A binder for this site had to cover exposed aromatic and other nonpolar side chains while also accommodating the charged groups, hydroxyls and backbone atoms among them. The target was a BPTI/Kunitz inhibitor domain-containing protein from Bombycoidea.

Target sequence, possibly one domain of the protein: MLSVLYKFILFMHTFAVVYFYIEGAKLNTTASEEDISSHDWTVLCKFQANRFDCTNGKELYRKFYYDLKMEDCKTFNFGQCPNSMNHFDTLDDCQSTCRDRGLRPIDYNISAKIYCQLQPDFGECNSYYPMWYFDVSHRTCHGFSYSGCGGNKNRFPDSQTCSTTCITALHLYSTFS

Starting minibinder, 69 residues: DDDRFRRFRRRFRRRFRRFLRRLFRQFYGEDFDDVDLDEFNFDYRSAPPEARRQIRQFHWNFSQQFFDQ

Nothing here was measured; every structure and outcome was a computed prediction. The binder's first helix lay against target Y128 to P130, a loop reached target E124 and N126, and the second helix ran from target M70 toward S145. A script chose the substitutions, building each mutant from the best design so far, called the reference.

## Mutant 1: F12H

Benchmarked against the starting design, F12H ranked higher for predicted binding. In the first helix, phenylalanine had rested against target Y128. Histidine kept that contact and added a hydrogen bond to target S145, probably an advantage of a ring with polar atoms. Binder H59 and S63 lost their hydrogen bonds to S145, while binder Q64 gained one to the backbone of target G143. H12 was carried forward.

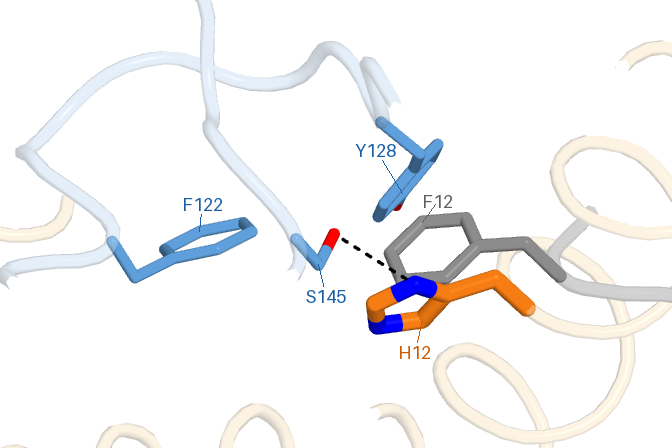
F12H beside target F122, Y128 and S145, with the old side chain gray, the new one orange and target residues blue. Here and below, any dashes link polar atoms that lie close in one sampled model; only those that persist from model to model count as bonds in the text.

## Mutant 2: F5I and R53Q

The computed binding verdict on F5I with R53Q was an improvement. Isoleucine in the first helix covered target P130, as phenylalanine had. Glutamine in the second helix stayed against target M70 but gave up arginine's salt bridge to target E71. That bridge appeared dispensable, although neither substitution could be credited separately. Both entered the reference.

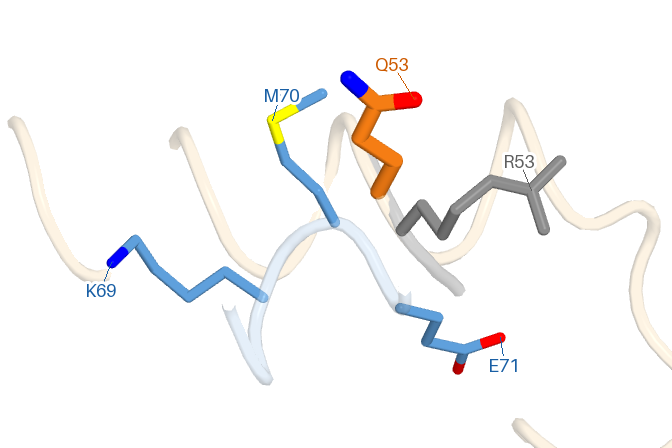
R53Q beside target K69, M70 and E71.

## Mutant 3: Q53V and W60N

With Q53V and W60N, the binder was predicted to grip the target far worse. Valine still touched target M70. Tryptophan in the second helix had spanned target K69, P120 and Y133, whereas the small, polar asparagine only grazed K69. Losing that broad nonpolar contact was a plausible cause, though it was not tested alone. The reference stood.

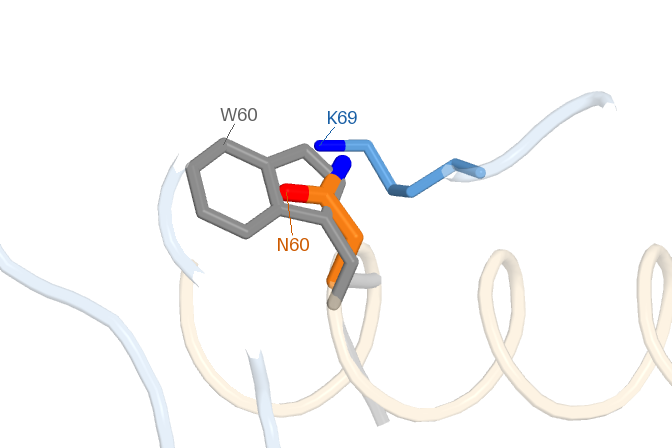
W60N near target K69, with the old binder laid onto the new pose.

## Mutant 4: R13E and H59Q

Against the reference, the R13E and H59Q mutant ranked far lower for predicted binding. Both original residues had touched target Y128, and H59 also met target F122. The pair reversed a charge and removed a ring beside these aromatics, but the mutant could not be placed reliably, leaving its contacts unknown. It was discarded.

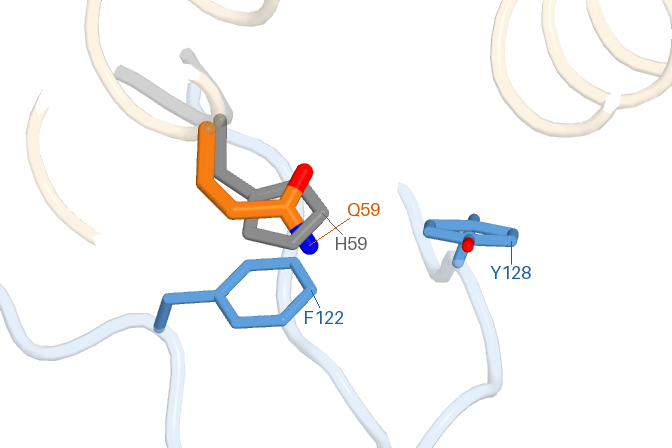
H59Q with target F122 and Y128.

## Mutant 5: E39N

The verdict on E39N was that modelled binding held about steady. Neither glutamate nor asparagine at this loop position made a lasting target contact, which suggested that the charge mattered little. The reference kept E39.

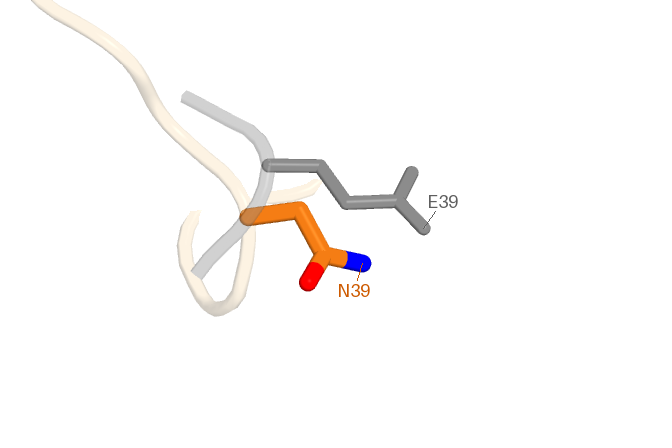
E39N, with no target residue close enough to be drawn.

## Mutant 6: H12F and Q64R

With H12F and Q64R, the expected grip was weaker. Phenylalanine still met target Y128 but could not hydrogen-bond to target S145, undoing the earlier favorable substitution. Arginine, late in the second helix, kept glutamine's bond to the backbone of target G143. This comparison could not divide the loss between them, and neither was kept.

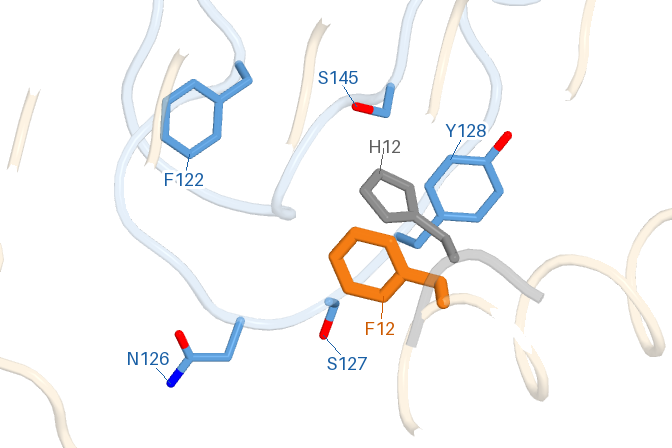
H12F among target F122, N126, S127, Y128 and S145.

## Mutant 7: F8Q and F16I

Compared with the reference, F8Q with F16I ranked far lower for computed binding. In the first helix, F8 had lain across target Y128, Y129, P130 and S145, and F16 against Y128. Removing both rings may have stripped too much cover from this patch, but no trustworthy complex emerged to show it. The reference was unchanged.

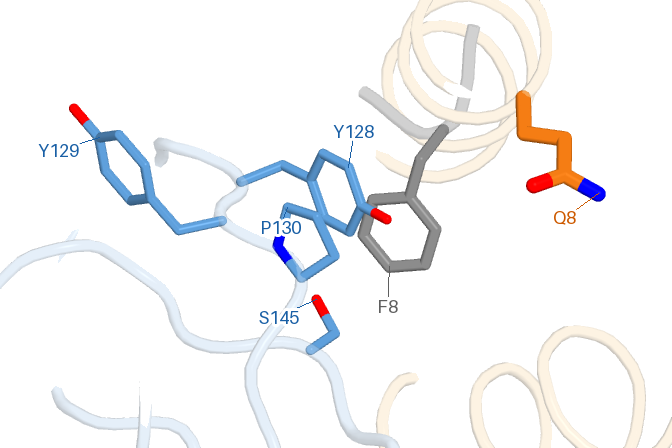
F8Q with target Y128, Y129, P130 and S145.

## Mutant 8: F67W

For F67W, predicted binding worsened. Phenylalanine, just past the second helix, had touched target P130, G143 and F144. Tryptophan kept the first two and reached target W132 in place of F144, while binder F8 lost target Y129. The larger ring may have fitted less comfortably, though the contacts offered no clear explanation. F67 stayed.

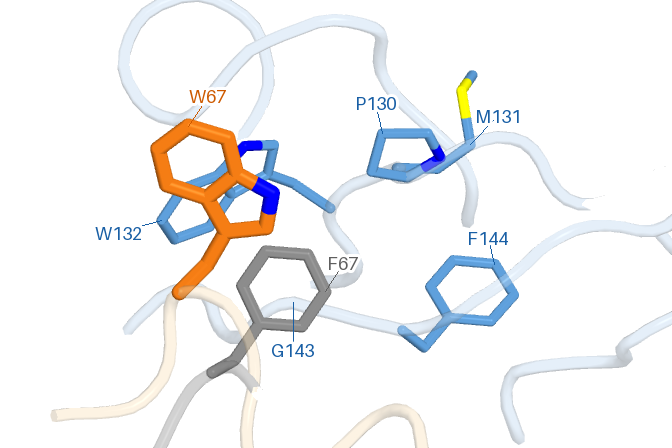
F67W among target P130, M131, W132, G143 and F144.

## Mutant 9: F16S and R56G

With F16S and R56G, the modelled grip was far weaker. F16 had leaned on target Y128, while R56 had lain against target K69 and formed a salt bridge with target E71. Serine offered no ring, and glycine offered no charge and might have loosened the second helix. The mutant's placement was too uncertain to test these explanations, and it was dropped.

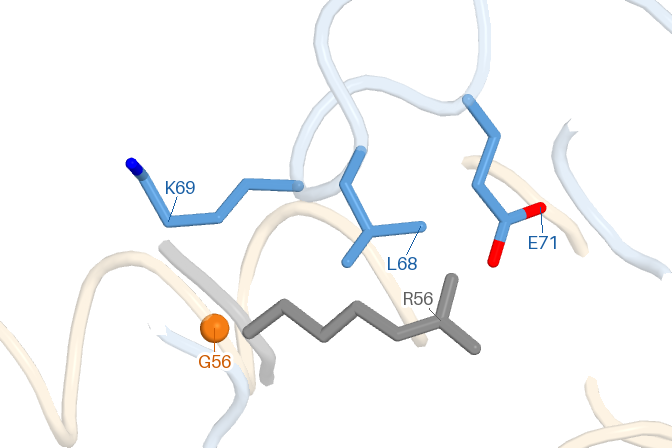
R56G with target L68, K69 and E71.

## Mutant 10: F8Y and N41Q

Set against the reference, F8Y with N41Q ranked higher for predicted binding. Tyrosine lost phenylalanine's contacts with target Y128 and Y129, but stayed on P130 and hydrogen-bonded to S145. Binder F67 also gained target M131. Loop position 41 only brushed target N126, before and after. The added hydrogen bond was a reasonable explanation, but F8Y was never isolated. Both substitutions were carried forward.

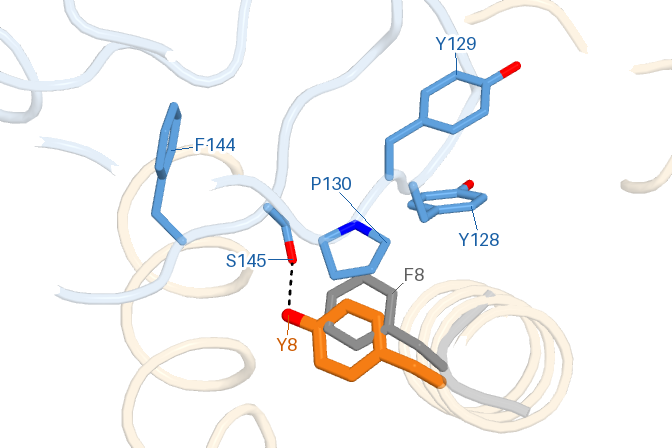
F8Y among target Y128, Y129, P130, F144 and S145.

## Mutant 11: Q64R

The computed verdict on Q64R alone was weaker binding. Arginine preserved the hydrogen bond to the backbone of target G143, and binder S63 gained hydrogen bonds to target S145. However, binder F67 lost target M131 and W132. The longer, charged side chain may have disturbed nearby packing at a cost the extra bonds did not repay. Q64 remained.

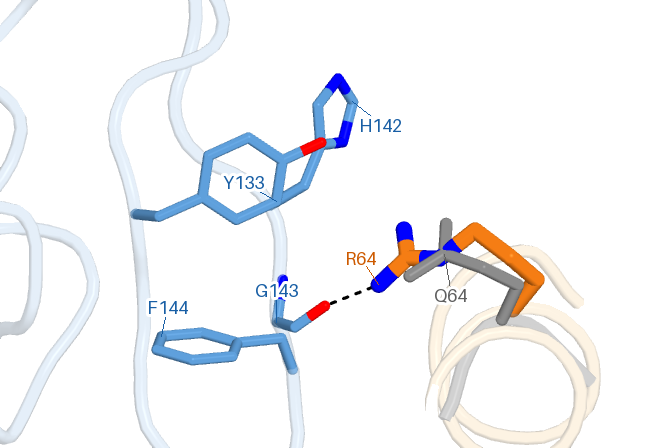
Q64R beside target Y133, H142, G143 and F144.

## Mutant 12: S63V and Q64R

With S63V and Q64R, the binder was expected to hold the target far less well. S63 had nestled against target F144 and S145, and Q64 had bonded to the backbone of target G143. The mutant yielded no dependable arrangement. Because the loss exceeded that of Q64R alone, valine probably added harm, perhaps through its branched shape or missing hydroxyl. Neither was adopted.

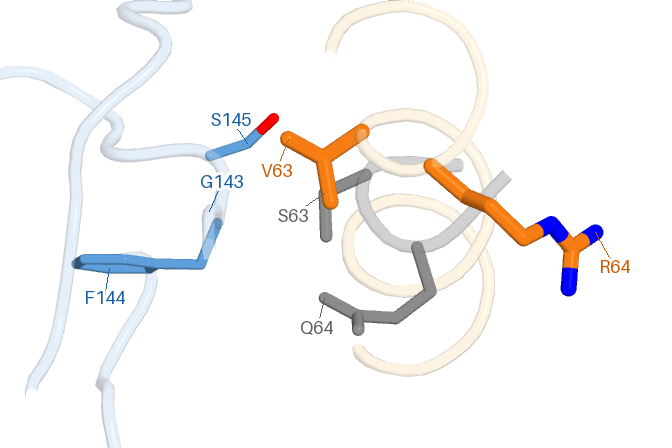
S63V and Q64R with target G143, F144 and S145.

## Mutant 13: Q53V and Q64R

Relative to the reference, Q53V with Q64R ranked lower for modelled binding. Valine touched target M70 and E71 but lacked the hydrogen bond that glutamine by then made to the M70 backbone. Arginine again kept the bond to target G143 while binder F67 lost target M131 and W132. The outcome resembled Q64R alone, so valine's effect was unclear. The reference stood.

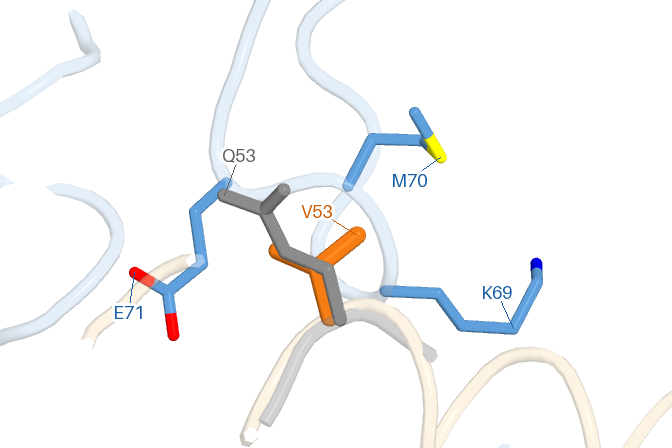
Q53V beside target K69, M70 and E71.

## Mutant 14: Q64R and F67Q

For Q64R with F67Q, predicted binding worsened greatly. F67 had covered target P130, M131, W132 and G143. Glutamine kept only G143 of these and hydrogen-bonded to target H142, while arginine lost the backbone bond and merely skimmed the surface. The drop exceeded that of Q64R alone, suggesting that an amide was a poor replacement for a ring on this nonpolar patch. Both were discarded.

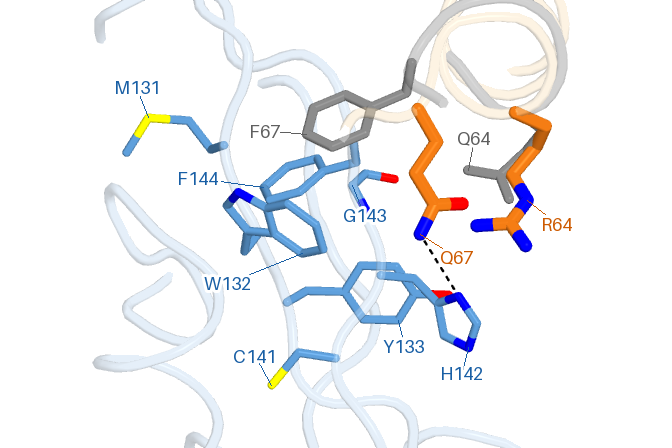
F67Q and Q64R with target M131, W132, Y133, H142 and G143.

## Mutant 15: S63V and F67Q

With S63V and F67Q, the computed grip was far weaker. The pair replaced the small residue against target F144 and S145 and the ring over target P130 to W132. No reliable placement revealed the new contacts, but the result showed that these two were costly together even with binder Q64 intact. Neither was retained.

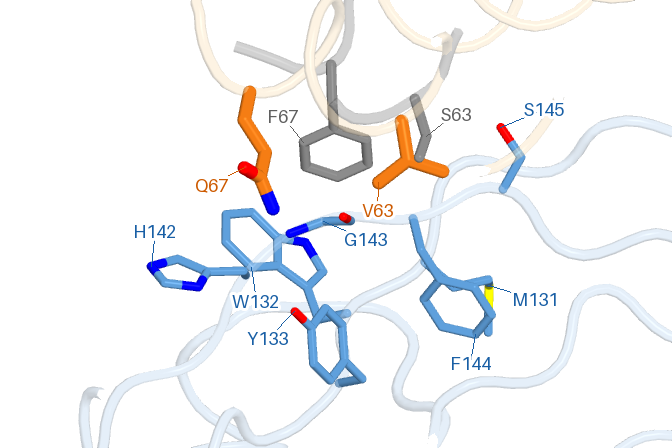
F67Q and S63V laid onto the earlier design's pose, near target M131, W132, G143, F144 and S145.

## What the predictions favored

The best design was mutant 10, carrying F5I, F8Y, F12H, N41Q and R53Q. It ranked far above the start for predicted binding, and its interface was modelled with confidence.

Final sequence: DDDRIRRYRRRHRRRFRRFLRRLFRQFYGEDFDDVDLDEFQFDYRSAPPEARQQIRQFHWNFSQQFFDQ

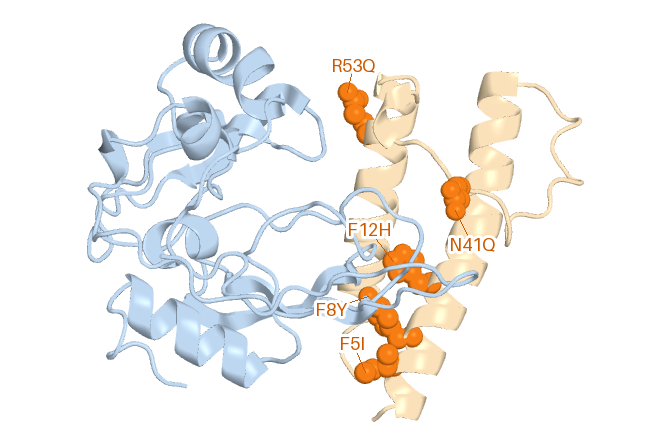
The final complex, with the target pale blue, the binder pale orange and side chains that differ from the start as orange spheres.

In the binder's first helix, the predictions favored covering target Y128 to P130 while offering polar groups to target S145. Binder H12 and Y8 each combined a ring with a hydrogen bond, though only H12 was supported by a single substitution. Binder I5, R9, R13 and F16 completed that cover.

Along the second helix and beyond, the favored binder had glutamine at 53 against target M70, arginine at 56 paired with target E71, histidine at 59 against target F122 and Y128, and a broad aromatic at 60. It also had a small serine at 63, a neutral glutamine at 64 bonding to the target backbone, and phenylalanine at 67.

The predictions argued directly against arginine at binder position 64 and tryptophan at 67. Paired substitutions also cautioned against removing the rings at 8, 16, 59, 60 and 67, reversing the charge at 13, and placing glycine at 56 or valine at 63. Added hydrogen bonds appeared useful mainly where the surrounding ring packing largely survived.